Student: The target is eukaryotic transcription elongation factor 1 homolog: MGKRKSSRKPQGSKKREPLETQFTCLFCNHPKAVTCKIDTTARIGYLKCKVCGQEWSHDTDALSEPIDVYSLWIDACEEVNKEN

The starting antibody Fv is: VH: DVQLQESGPSLVKPSQTLSLTCSVTGDSITDGFWSWIRKFPGNRLEYMGYVGIYDYTYYNPSLKSRISITRDTSKNQYYLDLNSVTTEDTATYYCANSDLGYWGQGTLVTVSA VL: DIVLTQSPATLSVTPGNSVSLSCRASQSVYSVLHWYQQKSHESPRLLIKAARVRESGIPSRFSGSGSGTDFTLSINSVETEDFGMYFCQQGASPNKTFGGGTKLEIK

Co-folded model of the target and the binder:
């Protein structure tokens, strides 16, 4: 996946858009309600919805980005639904 | 430096409404969500619910018909109203931020005839 | 409701020794499990979030581990200031729940 942020020359670049770190909540469906963060020392990513308070976490590696945490959450929620 | 402080009556009669205020300093309550938690005699903690942005609320299902959590962003305060209390609602009540990393000092509310 | 069962209910330890406190969830909470300390007449204090992330200002003798349903809070070389109640709390569902607590007391 990886964006090539490190390969960009800062000079001459158009105004940057930050990588998305806020996402639609799977439980309350509010857009940009879920913030994903990564603690690189603990190698864990976690998220919380600022509207409904849903939380989730998962192990991460050095290349993980906030969107990867969100993607893992989607997969985990789908797996739970299949087991029910 | 975020601080939360509960205020309100320490004694409430059965069937009345328990009303508490949480005053927040050092942060704005306009973002995130703001919680109420209580601790019963015997050290049992119960998450009661929250109010957040858009005045969105969540209430513990065990309290759903009796609880209301509201906020006044102009005063940087949020409130707990618990209706129709019984002696089983005797507890220390805490307010806390969304991460539950900052808690008020707690206020003991006794429900007694 | 997700039930959190903490064991033991009471743990007696001599300062300087190490202890482990257990929290078991009735269903998977992934790693959305938080640990709190509460001393007499004080508010709960967040120690560990997300199973193993130590909160700012928490001494390194505290550590957390586990995922899914089984979690452990470890305290290496217990100090006298560590005595009190310890609670786990899950946030994996909107209906957040706490464990019943472990009392850490001097032996």
């Amino acid at each position: 996946m990886g964006k090539r942020k490190s390969s960009r020359k800062p000079q001459g670049s158009k105004k940057r858009e930050p990588l998305e770190t806020q996402f639609t909540c799977l439980f309350c469906n509010h857009p940009k309600a879920v913030t994903c963060k990564i603690d690189t020392t603990a190698r864990i990513g976690y998220l919380k919805c600022k509207v409904c308070g849903q939380e989730w976490s998962h192990d991460t590696d050095a290349l993980s980005e906030p969107i990867d945490v969100y993607s893992l959450w989607i997969d985990a929620c789908e797996e739970v639904n299949k087991e029910n | 430096d975020v601080q939360l402080q509960e205020s309100g009556p320490s004694l409430v009669k059965p069937s009345q409404t328990l009303s508490l205020t949480c005053s927040v300093t050092g942060d704005s309550i306009t973002d995130g969500f703001w919680s109420w938690i209580r601790k019963f005699p015997g050290n049992r903690l119960e998450y009661m619910g929250y109010v957040g942005i858009y005045d969105y609320t969540y209430y513990n299902p065990s309290l759903k018909s009796r609880i209301s959590i509201t906020r006044d962003t102009s005063k940087n305060q949020y409130y707990l109203d618990l209706n129709s209390v019984t002696t089983e609602d005797t507890a220390t009540y805490y307010c806390a931020n969304s991460d539950l990393g900052y808690w008020g000092q707690g206020t003991l509310v006794t429900v007694s005839a | 409701d997700i039930v959190l069962t903490q064991s033991p209910a009471t743990l007696s330890v001599t300062p300087g020794n190490s202890v482990s406190l257990s929290c078991r969830a009735s269903q998977s909470v992934y790693s959305v499990l938080h640990w709190y300390q509460q001393k007499s007449h004080e508010s709960p204090r967040l120690l560990i979030k997300a199973a193993r992330v130590r909160e700012s200002g928490i001494p390194s003798r505290f550590s957390g581990s586990g995922s899914g349903t089984d979690f452990t809070l470890s305290i290496n070389s217990v100090e006298t200031e560590d005595f009190g109640m310890y609670f786990c709390q899950q946030g994996a569902s909107p209906n957040k729940t706490f464990g019943g607590g472990t009392k850490l007391e001097i032996k």

Tutor: The structures and binding effects here, however plausible, are computed rather than measured.

Student: Numbering each chain sequentially, heavy-chain Y56 rests against target H30, V51 and C52, and light-chain Y30 against target W56 and A76. What do heavy-chain Y56F and light-chain Y30K do together?

Tutor: They make a far poorer predicted binder, with no reliable pose. Trading a ring beside target W56 for a flexible charge may be costly, but the substitutions are not separated.

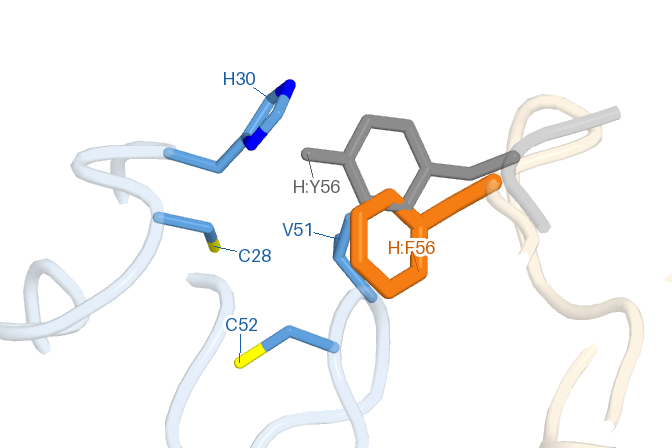
Heavy-chain Y56F overlaid on the earlier pose near target H30, V51 and C52, with the old side chain gray, the new orange and target residues blue. Here and below, any dashes link polar atoms that lie close in one sampled model; some don't hold up in repeat predictions, and the text doesn't count them.

Student: Heavy-chain F33 lies against target K48, K50 and G53. What about F33Y?

Tutor: This is a better predicted binder and becomes the baseline. The contacts stay the same, so they don't explain the gain.

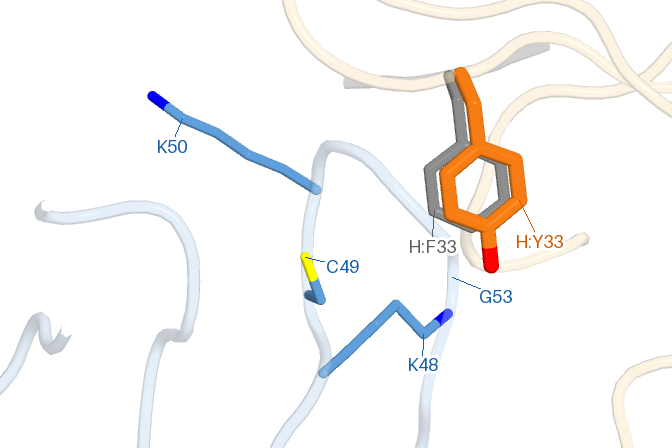
Heavy-chain F33Y near target K48, K50 and G53.

Student: Now heavy-chain Y56F joins light-chain K96G. The tyrosine touches target H30 and V51, and the lysine forms a salt bridge with target E55.

Tutor: The result is a much poorer predicted binder whose placement is uncertain. Glycine cannot keep that bridge, which may matter on this baseline.

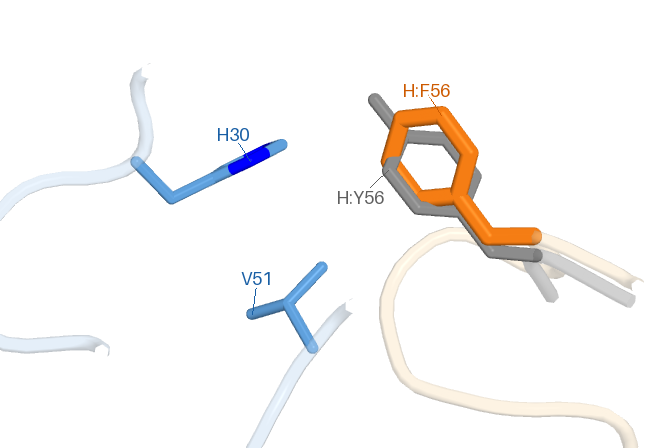
Heavy-chain Y56F near target H30 and V51.

Student: What of heavy-chain Y33N with light-chain S31T and V32N? Y33 meets target K48, K50 and G53, the backbone of S31 hydrogen-bonds to target S57, and V32 touches target E55 and W56.

Tutor: We get a far better predicted binder, and all three carry forward. Heavy-chain N33 hydrogen-bonds to the backbone of target G53. Light-chain T31 nestles against target I44, H58 and D59, bonding to S57 and the backbone of S57 and H58. Light-chain N32 touches target W56 and bonds to both backbone and side chain of S57. Small polar residues seem to suit this strand, even though light-chain H34 and K96 lose their links to target E55.

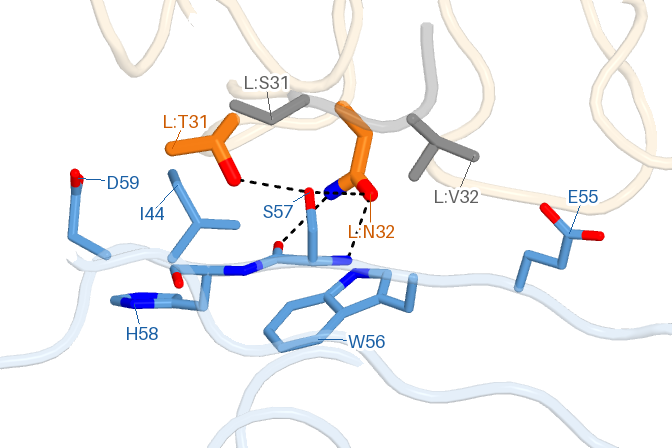
Light-chain S31T and V32N along target I44 and E55 to D59.

Student: Next are light-chain Y30E, T31S and A50R. Y30 touches target W56, H58 and A76, T31 grips target I44 and S57 to D59, and A50 meets target Y46.

Tutor: That variant is a far poorer predicted binder. Light-chain E30 loses target A76, and S31 keeps hydrogen bonds but sheds its packing. Light-chain R50 adds contacts with target I44 and S57, while heavy-chain N33 loses its bond to target G53. Weaker packing by the first light-chain loop plausibly contributes.

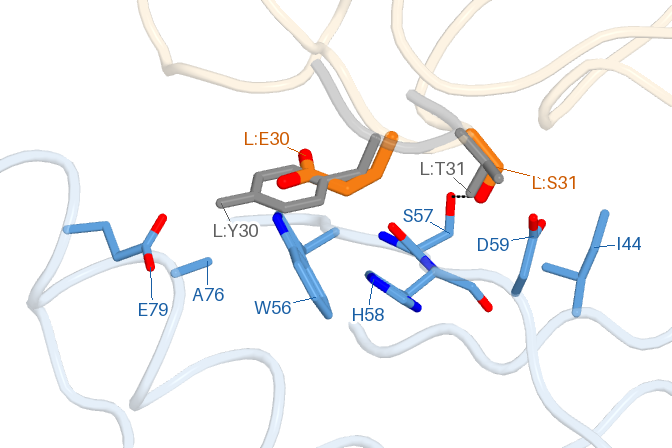
Light-chain T31S and Y30E near target I44, W56 to D59, A76 and E79.

Student: Light-chain A92 only grazes target W56. How does A92S fare?

Tutor: It is about as good a predicted binder, so the baseline stands. Serine just brushes target Q54 and W56, probably too lightly to matter.

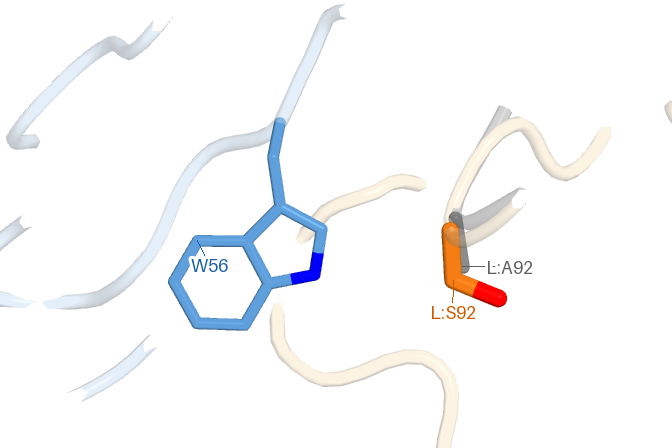
Light-chain A92S near target W56.

Student: And heavy-chain I53Y, where isoleucine leans on target V51?

Tutor: Neither a better nor a poorer predicted binder emerges, and we keep isoleucine. The ring also meets only target V51, so its extra bulk apparently adds nothing.

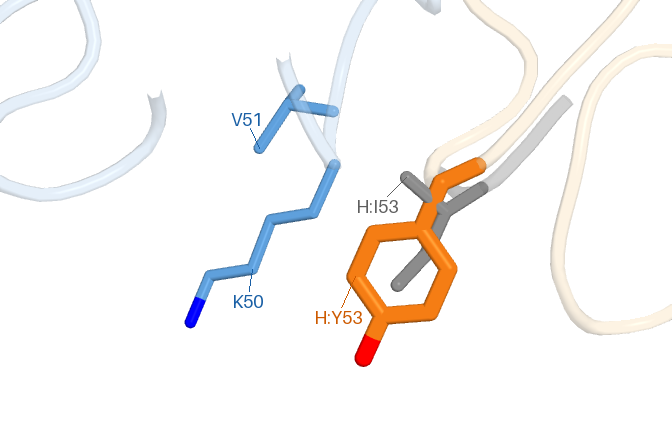
Heavy-chain I53Y near target K50 and V51.

Student: Consider light-chain Y30V, N32H and R52K. Y30 covers target W56, H58 and A76, and N32 bonds to target S57. R52 touches target I44, bonds to the backbone of A42 and R43, and forms a salt bridge with D59.

Tutor: Together they give a much poorer predicted binder that finds no dependable pose. Lysine keeps the charge but lacks arginine's broad hydrogen-bonding group, though any of the three could be responsible.

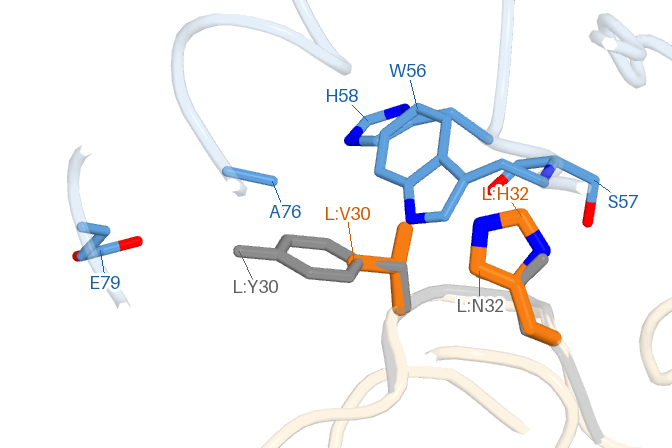
Light-chain N32H and Y30V overlaid on the earlier pose near target W56 to H58, A76 and E79.

Student: Heavy-chain S98 hydrogen-bonds to target K48. What happens with S98P?

Tutor: The variant is a comparable predicted binder and is not kept. Proline makes no lasting contact, heavy-chain D99 sits near the like-charged target E55, and light-chain P94 shifts from target Q54 to F27. The serine's bond looks dispensable.

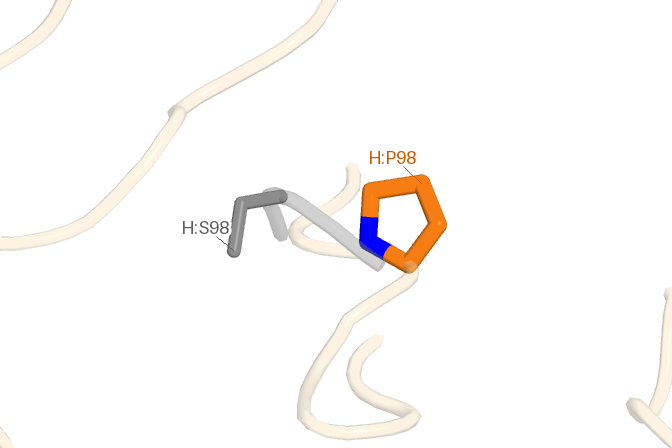
Heavy-chain S98P, with the old binder overlaid on the new pose.

Student: What about light-chain Y30D and T31V? Y30 lies on target W56, H58 and A76, while T31 packs and hydrogen-bonds around target S57 and H58.

Tutor: This pair yields a far poorer predicted binder. Light-chain D30 touches only target H58. V31 meets target S57 and H58 without hydrogen bonds, and light-chain N32 loses a bond to target S57. Valine has threonine's shape without its hydroxyl, so lost bonding and the missing ring may both count.

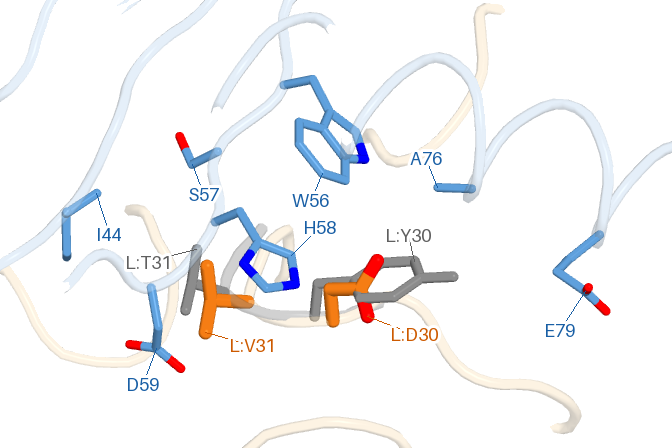
Light-chain T31V and Y30D near target I44, W56 to D59, A76 and E79.

Student: Suppose heavy-chain I53A accompanies light-chain A92S. I53 touches target V51, and A92 skims target W56.

Tutor: A better predicted binder results, and both enter the baseline. Each position keeps its contact, and light-chain P94 gains target F27. Since A92S alone changed little, the smaller heavy-chain residue may help the antibody settle, but I53A never appears alone.

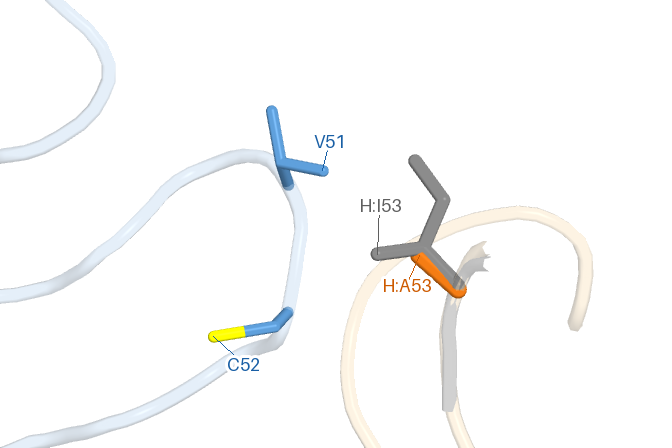
Heavy-chain I53A near target V51 and C52, with the old binder overlaid on the new pose.

Student: How about light-chain T31S alone? Threonine packs against target I44, H58 and D59 and bonds to S57 and H58.

Tutor: Serine makes a poorer predicted binder. The hydrogen bonds survive, but contact with target I44 and D59 goes. Threonine's methyl group probably fills that space.

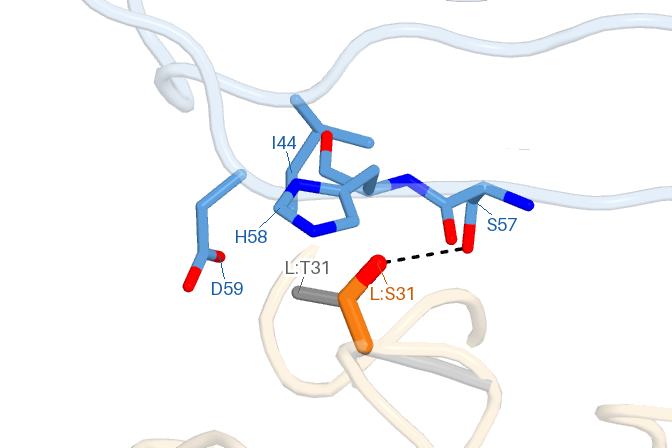
Light-chain T31S near target I44 and S57 to D59.

Student: Take heavy-chain Y54F with light-chain G91Y and P94A. Y54 touches target H30 and V51, G91 scarcely reaches target E55, and P94 rests on target F27.

Tutor: It comes out a poorer predicted binder. Heavy-chain F54 keeps its contacts, and light-chain Y91 meets target E55 and W56 and bonds to S57, but light-chain A94 loses target F27. That loss, or strain from replacing glycine, may outweigh the additions.

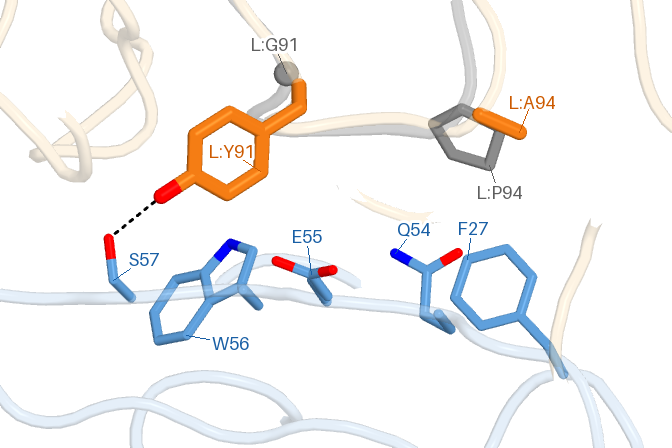
Light-chain G91Y and P94A near target F27 and Q54 to S57.

Student: And light-chain T31W with P94D? T31 sits among target I44 and S57 to D59, and P94 against target F27.

Tutor: The combination is a far poorer predicted binder, with no trustworthy pose. Tryptophan may be too large for that site, and aspartate is an unlikely partner for a phenyl ring.

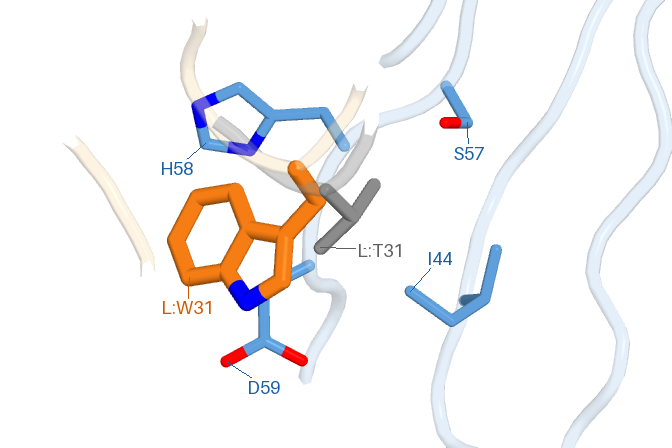
Light-chain T31W near target I44 and S57 to D59.

Student: What do heavy-chain G32D, G52A and Y54F do? G32 has a backbone bond with target V51, G52 has no consistent contact, and Y54 touches target H30 and V51.

Tutor: They leave an essentially equal predicted binder, so the baseline stays. Heavy-chain D32 keeps the backbone bond and adds a salt bridge to target K48, A52 touches target C52, and F54 holds its contacts. The new contacts don't explain why nothing is gained.

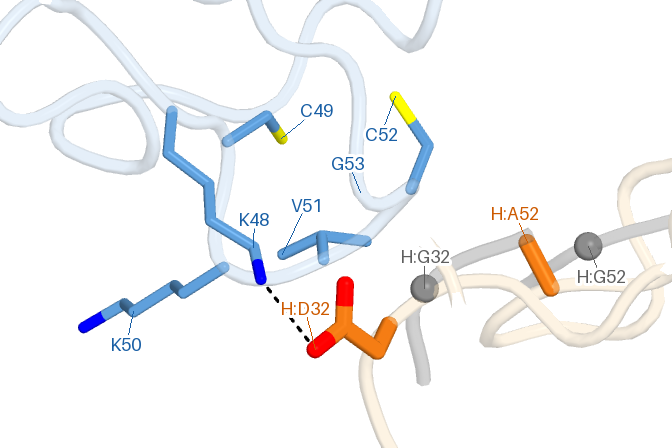
Heavy-chain G32D and G52A near target K48 to G53.

Student: Heavy-chain Y56 now rests on target C28, and light-chain K96 has no steady partner. What about heavy-chain Y56F with light-chain K96R?

Tutor: As a predicted binder it is about level with the baseline, which remains. Heavy-chain F56 still touches target C28, and light-chain R96 stays unengaged. The tyrosine's hydroxyl seems unnecessary here, hinting that its partner substitutions drove the earlier losses, although the baseline has since changed.

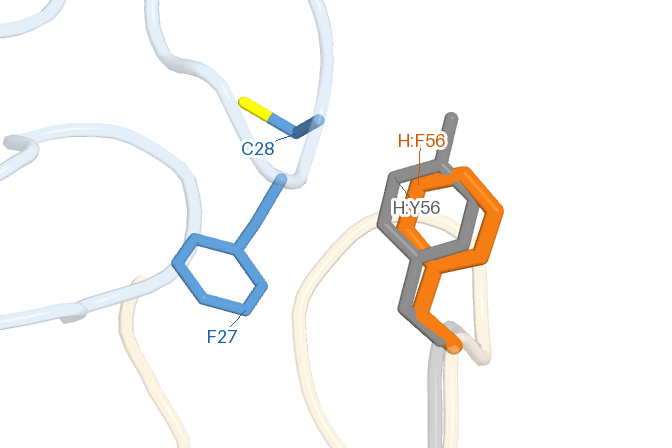
Heavy-chain Y56F near target F27 and C28.

Student: Which design is best overall?

Tutor: The one with heavy-chain F33N and I53A and light-chain S31T, V32N and A92S. It is a far better predicted binder than the start, with a confidently modelled interface: VH: DVQLQESGPSLVKPSQTLSLTCSVTGDSITDGNWSWIRKFPGNRLEYMGYVGAYDYTYYNPSLKSRISITRDTSKNQYYLDLNSVTTEDTATYYCANSDLGYWGQGTLVTVSA VL: DIVLTQSPATLSVTPGNSVSLSCRASQSVYTNLHWYQQKSHESPRLLIKAARVRESGIPSRFSGSGSGTDFTLSINSVETEDFGMYFCQQGSSPNKTFGGGTKLEIK

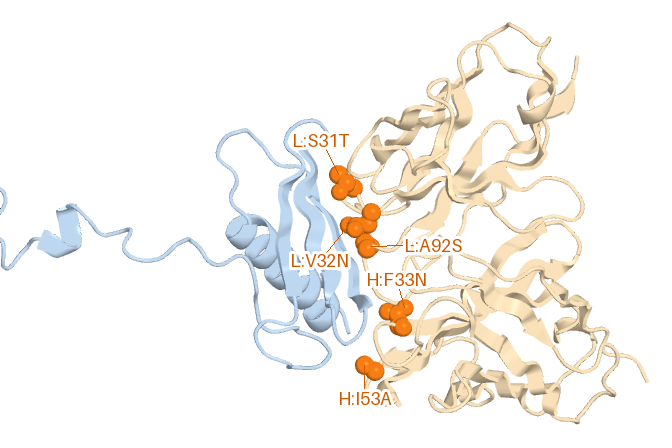
The final complex, with the target pale blue, the binder pale orange and side chains that differ from the start as orange spheres.

Student: So what does this target want?

Tutor: The predictions favor small hydrogen-bonding residues along target S57 and H58: asparagine at light-chain 32 and, most clearly, threonine at 31, offering both hydroxyl and methyl. Around them, light-chain Y30 covers target W56, H58 and A76, light-chain R52 pairs with target D59, and light-chain P94 meets target F27. On the heavy chain, they favor N33 bonding to the backbone of target C52 and G53, a small residue at 53, and rings at 54 and 56 against target H30, V51 and C28.

They argue against shrinking or greatly enlarging light-chain T31, removing its hydroxyl, or replacing light-chain Y30 or P94, though only T31S is seen in isolation. Extra contacts alone, even a salt bridge, do not guarantee a better predicted binder.